Side-chain swaps in a minibinder against a Roseateles truncated hemoglobin

The target was the group 1 truncated hemoglobin from Roseateles.

Target sequence: MQLFRIPALAICVALGACAANPPPAPNLYARLGGEPVVSAVVTRTIARAAQDPRTMRSFDGIKLATLDASITQQLCAISGGGCHYEGQDMAKAHADLHIRPGEFDALVDMLREEFDAAHVDAGAKNELLKRLAPMKRAIVAAS

Starting binder sequence: MKKDYKNMLVAALLLMDFLNNGIEESAKDNGGPTAEDFREFMKQRTDSEEILDDAEEFFREVMQ

Modelled complex:
Amino acid sequence: MQLFRIPALAICVALGACAANPPPAPNLYARLGGEPVVSAVVTRTIARAAQDPRTMRSFDGIKLATLDASITQQLCAISGGGCHYEGQDMAKAHADLHIRPGEFDALVDMLREEFDAAHVDAGAKNELLKRLAPMKRAIVAAS
Amino acid sequence: MKKDYKNMLVAALLLMDFLNNGIEESAKDNGGPTAEDFREFMKQRTDSEEILDDAEEFFREVMQ
């Protein structure tokens, strides 16, 4: 009666049609998994940072759900996901920000760990972290 | 920078979001964002008047 004559070929045709189409030229945001993945990673990172002694002071009094949305939008913009807003750039800020280096580094470490836990492509994760490095200079005080 | 704001890390992250995504088109038409525009943006992120006052001061220090 049937049916296991449908071999790897039929399955490959279904899966192969998805895999055989060249991917669109991926922006980094798509390589990170897009909004569902990035949003989940941000939510988990913020929840940890609000409880971690290294960073929790900065989150006191902040509505975490709105912060989650803001950070997700910012990562979307940095990674070319179409959230970019023309005309404004932190690079034009005129003063050194005096954020403690340990706070920023701790936040980024938690972000990296949550991307790893979400099984995000390591190349995409590493590229995002590289794009965050100039932001560290703009945010953290010169010693 | 001499002042140690309680929420410094988060304020910097939210200022970046404001500058990239949060400026109303009418503010662009009126010469760009002000500290008061950033304070208004921050009203969706906190109910604390102290944090809102700090946000205005932070914006002026950073953006002037």

All structures and binding changes here came from computed predictions of each variant's interface, not from measurements.

The first mutant made the swaps A12G and D47A in the starting binder, and the predicted effect was strongly negative. A12, in helix 1, had rested against target I139, while loop residue D47 had formed a salt bridge with target K63. The mutant could not be placed reliably. Glycine may have loosened the helix, and alanine removed the charge needed for the bridge.

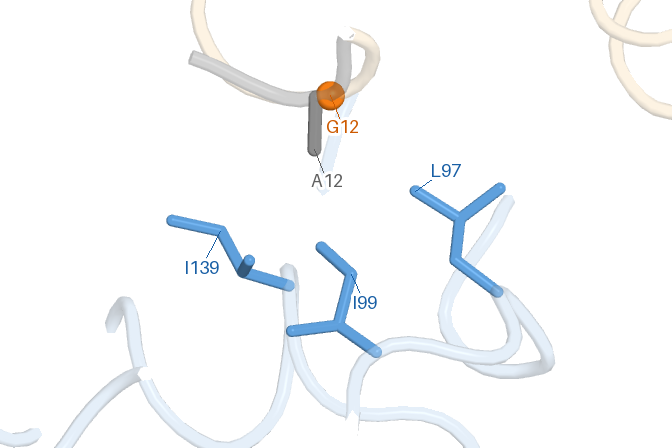
Binder swap A12G, with the old side chain in gray, the new residue in orange and target L97, I99 and I139 in blue. Each close-up shows one of several predicted models, with close polar atoms joined by dashes; a bond that most other predictions lack is treated as absent in the text.

N7L with M16W gave a large predicted loss. Binder N7, just ahead of helix 1, had hydrogen bonded to the backbone of target S58 and D60, and binder M16 had nestled among target Q74, M90, M135 and I139. No dependable complex emerged, but leucine's side chain cannot make those bonds, and tryptophan may have been too bulky to replace a flexible methionine.

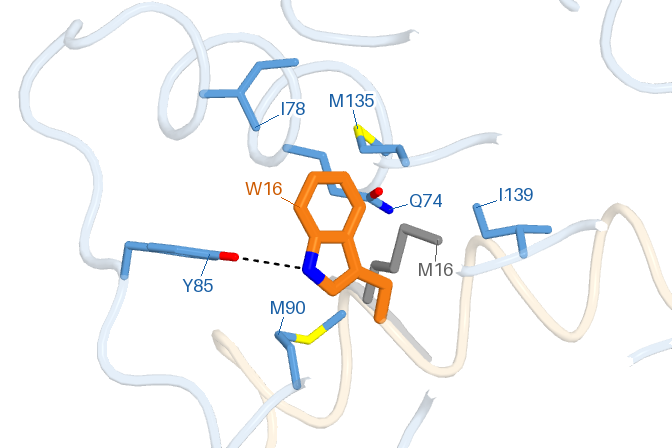
Binder swap M16W among target Q74, Y85, M90, M135 and I139.

The L9P and L19M mutant was predicted to bind far more weakly. In helix 1, L9 had contacted target I99, E103 and F104 and bonded through its backbone to target S58, while L19 had touched target M90. The new arrangement was uncertain. Proline lacks a backbone amide hydrogen, making it a plausible cause, though the swaps were not separated.

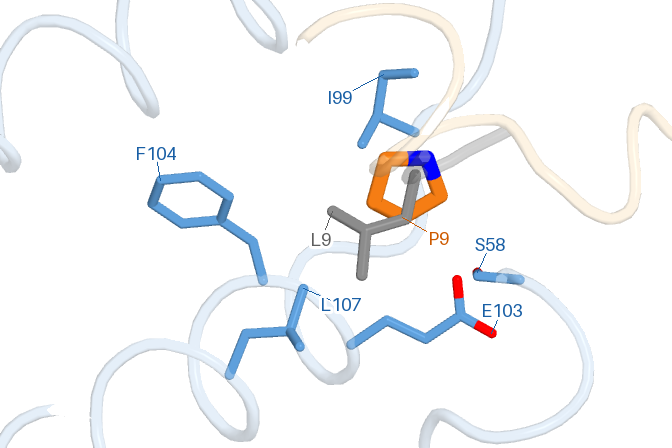
Binder swap L9P beside target S58, I99, E103, F104 and L107.

Combining N7S with V62N produced a large predicted loss and left the binder's position unresolved. Serine may have been too short to reproduce the hydrogen bonds of binder N7. In helix 4, V62 had leaned on target L97, a nonpolar partner probably less suited to asparagine.

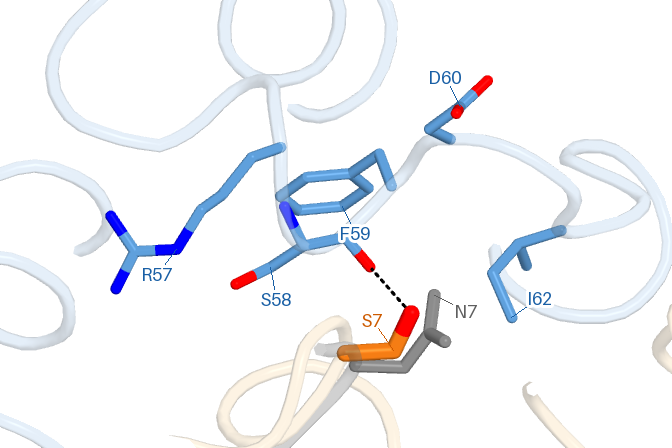
Binder swap N7S near target R57, S58, F59 and D60.

With N21F and D47A, the design was expected to be a much weaker binder. N21 in helix 1 had only grazed target Q73, and the new contacts could not be trusted. Both mutants carrying D47A fared badly, which suggested a role for the salt bridge to target K63 without isolating it.

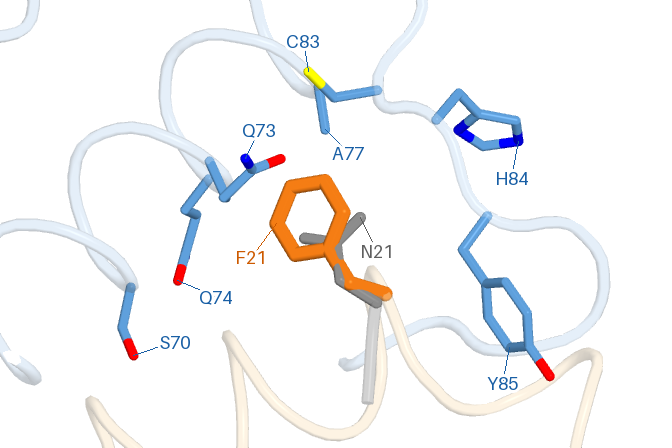
Binder swap N21F, overlaid on the earlier design's pose, near target Q73, Q74, H84 and Y85.

For D17S with R45I, the predicted effect was strongly negative. D17 in helix 1 and R45 in helix 3 had both hydrogen bonded to target S70. Short serine and branched, nonpolar isoleucine may have left that patch poorly engaged, although there was no reliable structure to check.

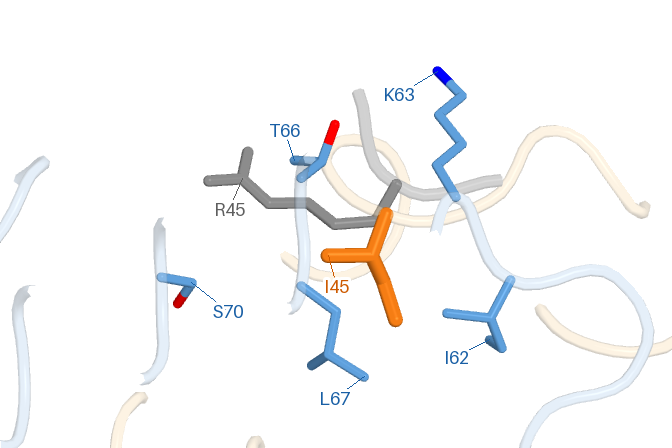
Binder swap R45I beside target K63, T66, L67 and S70.

Q44L with R45F gave a predicted gain. Both helix 3 positions kept their backbone hydrogen bonds, to target T66 and K63 respectively. Phenylalanine gave up arginine's bond to target S70 and instead lay against target T66, L67 and S70, suggesting that a flat ring suited this helical surface. Elsewhere, binder N20 gained a bond to the backbone of target Q88. Neither swap was tested alone, and both were carried forward in the parent sequence, the best design so far.

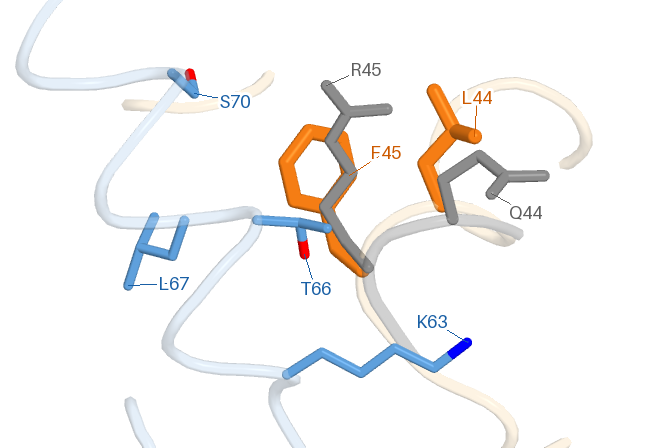
Binder swaps R45F and Q44L with target K63, T66, L67 and S70.

On this new parent sequence, K6G and N21E brought a large predicted loss. Loop residue K6 had contacted target R57 and formed a salt bridge with target D60. Glycine instead bonded through its backbone to target S58, while binder N7 and L9 lost their backbone bonds to that residue, suggesting an unfavorable loop rearrangement. Binder E21 only brushed target Q73.

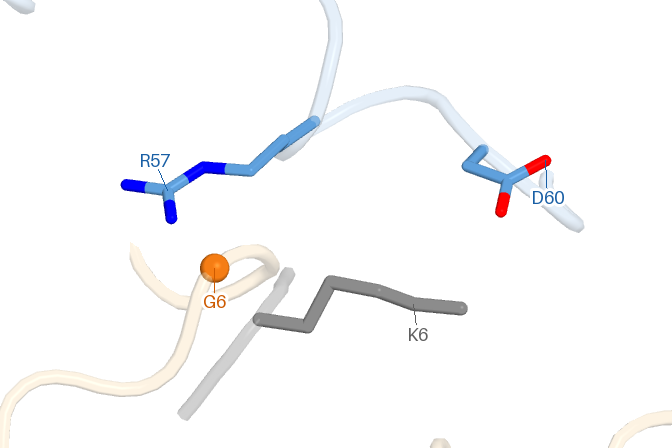
Binder swap K6G near target R57 and D60.

The L13G and L19F mutant was expected to be a far weaker binder than the parent sequence. Binder position 13 lost its backbone bond to target Q74, and position 19 exchanged contact with target M90 for a glancing approach to target G87. Glycine may have destabilized helix 1, with the larger ring offering little in return.

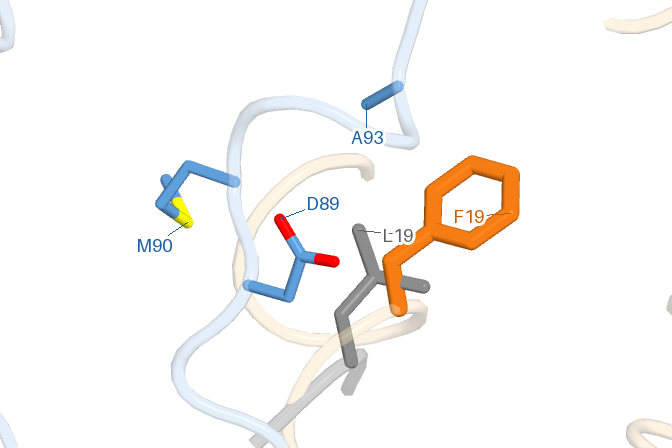
Binder swap L19F beside target D89, M90 and A93.

D4F with V62K had a negative predicted effect. Loop residue D4 had formed salt bridges with target R57 and R100, whereas phenylalanine found no lasting partner. At binder position 62, lysine left target L97 to contact target D96 and bond to its backbone. That new bond apparently did not repay the lost charge pairing and nonpolar contact.

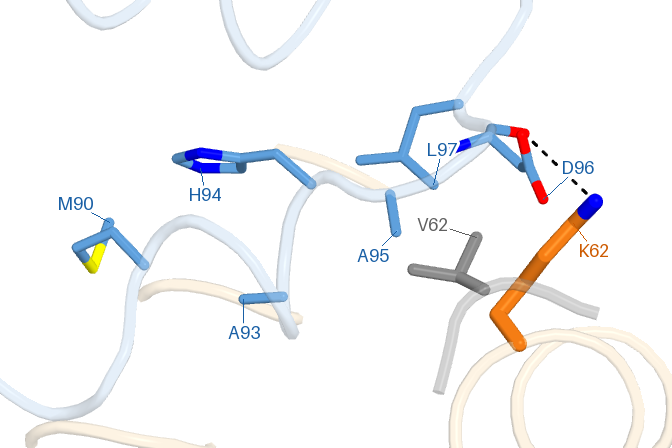
Binder swap V62K near target H94, A95, D96 and L97.

The N20V and N21T mutant, altered late in helix 1, was predicted to bind more weakly. Valine still met target Y85 but lost asparagine's hydrogen bond to the backbone of target Q88. Threonine shed the faint contacts with target Q73, H84 and Y85. This target loop seemed to reward a polar partner at binder position 20.

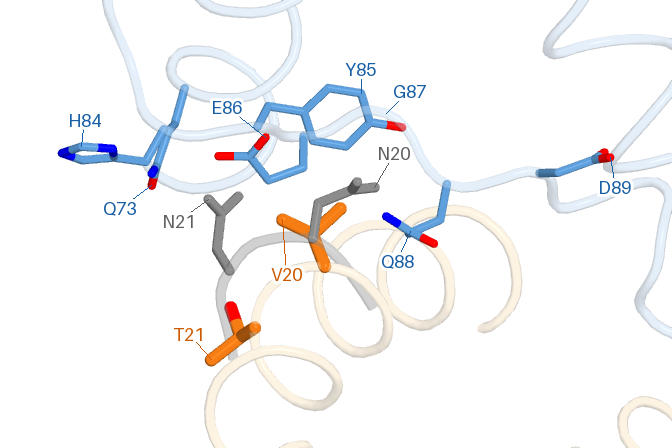
Binder swaps N20V and N21T with target Q73, H84, Y85 and Q88.

K2G and N7I together gave a predicted loss. Binder position 2 no longer reached target H98. Isoleucine at position 7 kept a backbone bond to target S58, but its side chain could not bond to the backbone of target S58 and D60. Every replacement of binder N7 had accompanied a loss, consistent with its amide anchoring this loop.

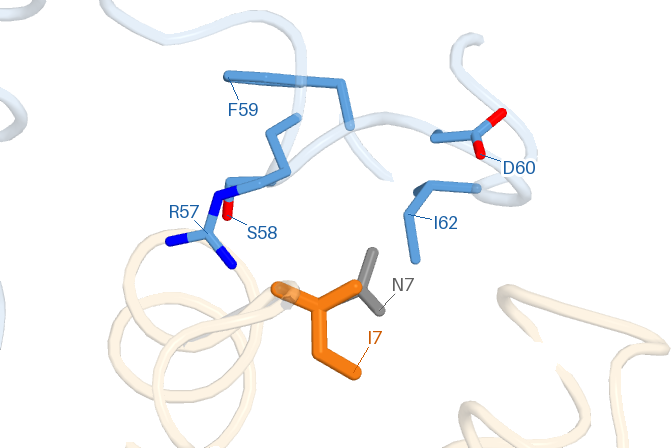
Binder swap N7I beside target R57, S58, F59 and D60.

For D17T with the reversion L44Q, the predicted effect was negative. Binder D17 had bonded to target S70 and contacted target Q74, and threonine only skimmed both. Position 44 kept its backbone bond to target T66, but binder L13 and N20 lost their bonds to target Q74 and Q88, respectively. The contacts suggested a disturbed helix 1, although the reversion could have contributed.

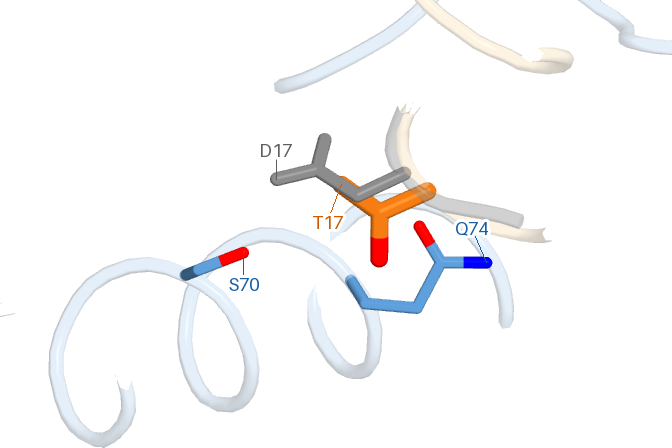
Binder swap D17T with target S70 and Q74.

The N20Q and I51L mutant was expected to be a weaker binder. Glutamine stayed against target Y85 but missed the backbone of target Q88, perhaps because its extra length misplaced the amide. In helix 4, I51 had fitted against target G61 and I62, while leucine made only marginal contact with target D60 and I62. Similar chemistry seemed insufficient without matching shape.

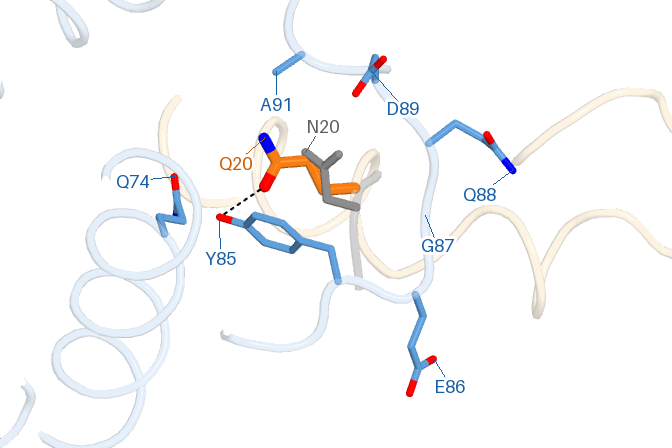
Binder swap N20Q near target Y85, E86, G87 and Q88.

Pairing K2R with K6G led to a predicted loss. Arginine scarcely reached target H98, which binder K2 had contacted. Glycine again traded the interactions with target R57 and D60 for a backbone bond to target S58. Binder N7 and L9 kept their bonds this time, possibly explaining a milder loss than in the earlier K6G mutant.

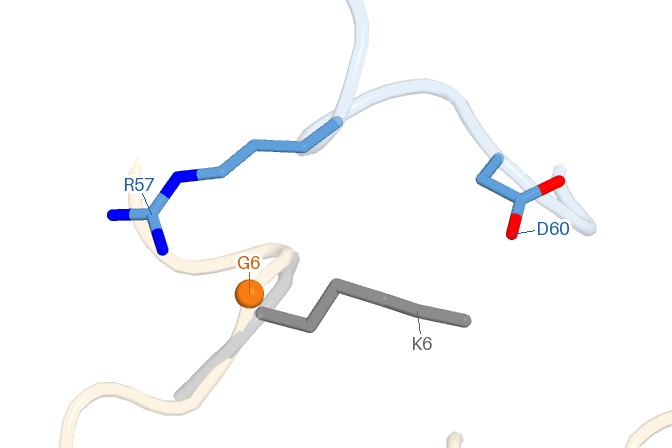
Binder swap K6G beside target R57 and D60.

The M1Y and K6N mutant was predicted to bind more weakly. Binder M1 had hardly engaged target D96 and H98, and tyrosine made no persistent contact. Asparagine at position 6 behaved like glycine, gaining a backbone bond to target S58 but losing the bridge to target D60. The shared pattern suggested that a long, positive side chain mattered there.

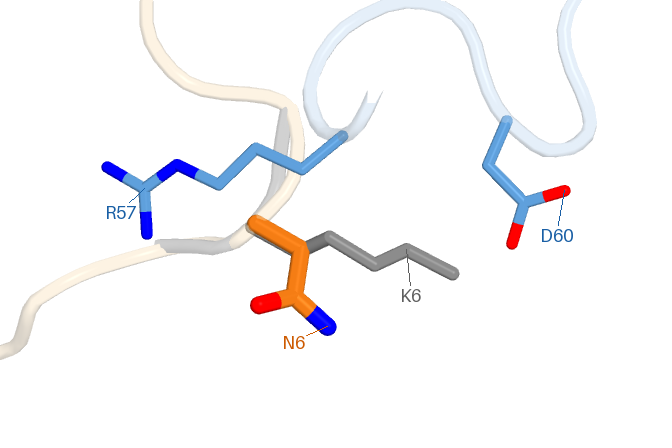
Binder swap K6N with target R57 and D60.

The A11F and I23V mutant was predicted to bind more tightly. Neither position 11, in helix 1, nor position 23, in the following loop, held a stable target contact before or after, so direct contacts did not explain the gain. Binder N20 newly settled against target Q88 while binder I51 left target I62, hinting at a shift in how the binder sat. Both swaps joined the parent sequence.

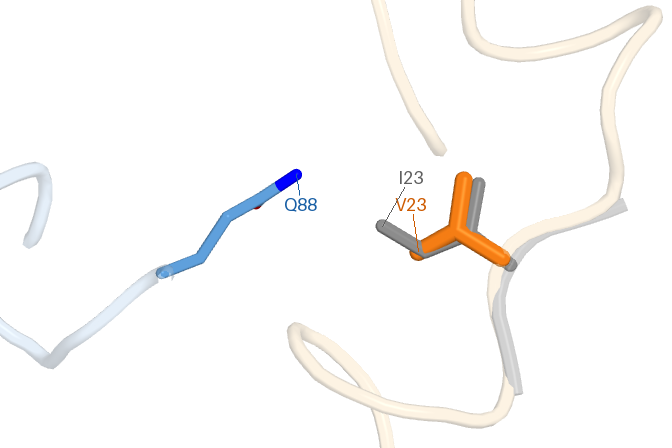
Binder swap I23V with target Q88.

Against that updated parent sequence, L15M with N20Y had a negative predicted effect. In helix 1, methionine kept little of leucine's contact with target M90. Tyrosine contacted target Y85 and D89 and retained a backbone bond to target E86, but lost asparagine's bonds to target Y85 and the backbone of target G87 and Q88. A ring seemed a poor substitute for that compact polar network.

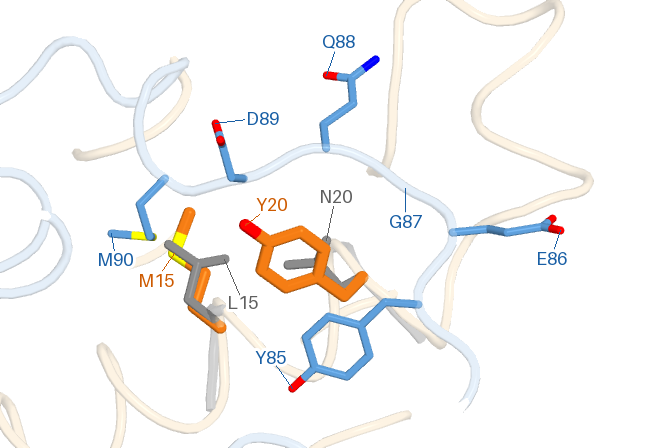
Binder swaps N20Y and L15M along target Y85 through M90.

V10T with L19H gave a predicted loss. V10 in helix 1 had sat among target S58, F59, I62 and L67. Threonine added hydrogen bonds to target S58 but lost contact with target F59 and L67, suggesting that this pocket preferred a nonpolar group. Binder position 19 remained peripheral, and binder N20 lost its hold on target Q88.

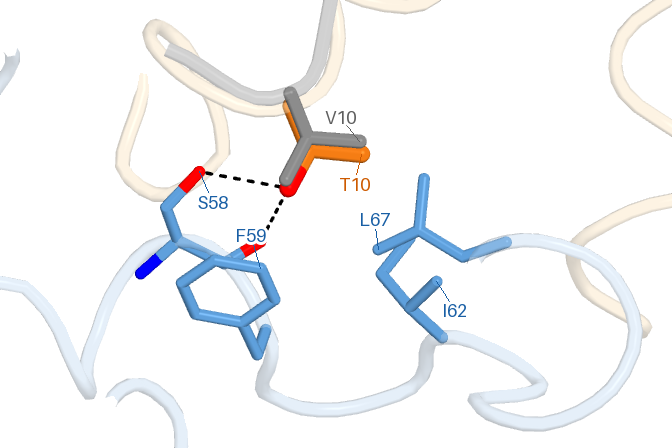
Binder swap V10T among target S58, F59, I62 and L67.

The best design overall carried A11F, I23V, Q44L and R45F. It was expected to be a much stronger binder than the start, and its interface was modelled with confidence.

Final binder sequence: MKKDYKNMLVFALLLMDFLNNGVEESAKDNGGPTAEDFREFMKLFTDSEEILDDAEEFFREVMQ

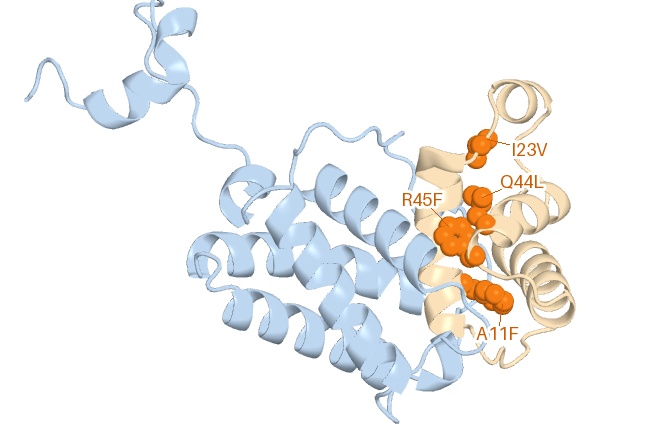
The whole final complex, with the target in pale blue, the binder in pale orange and side chains that differ from the start as orange spheres.

The predictions favored a largely nonpolar helix 1 at the heart of the interface: binder L9 against target F104, V10 against target F59, I62 and L67, L15 against target M90, and M16 against target M90 and M135. Further support came from binder F45 lying across target T66, L67 and S70, and from binder F58 and V62 on target L97. The retained swaps helped as pairs, L44 with F45 and F11 with V23, so their individual contributions remained unknown.

Around these contacts, the predictions favored closely fitted polar groups: asparagines at binder positions 7 and 20 to bond to target backbone, aspartate at 17 for target S70, and lysine at 6 and aspartate at 47 to pair with target D60 and K63. Although every loss also involved a pair of swaps, the predictions argued against glycine or proline in helix 1, tryptophan at 16, polar residues at 10 or 62, removing salt bridges, and replacing either asparagine, even with a close chemical relative.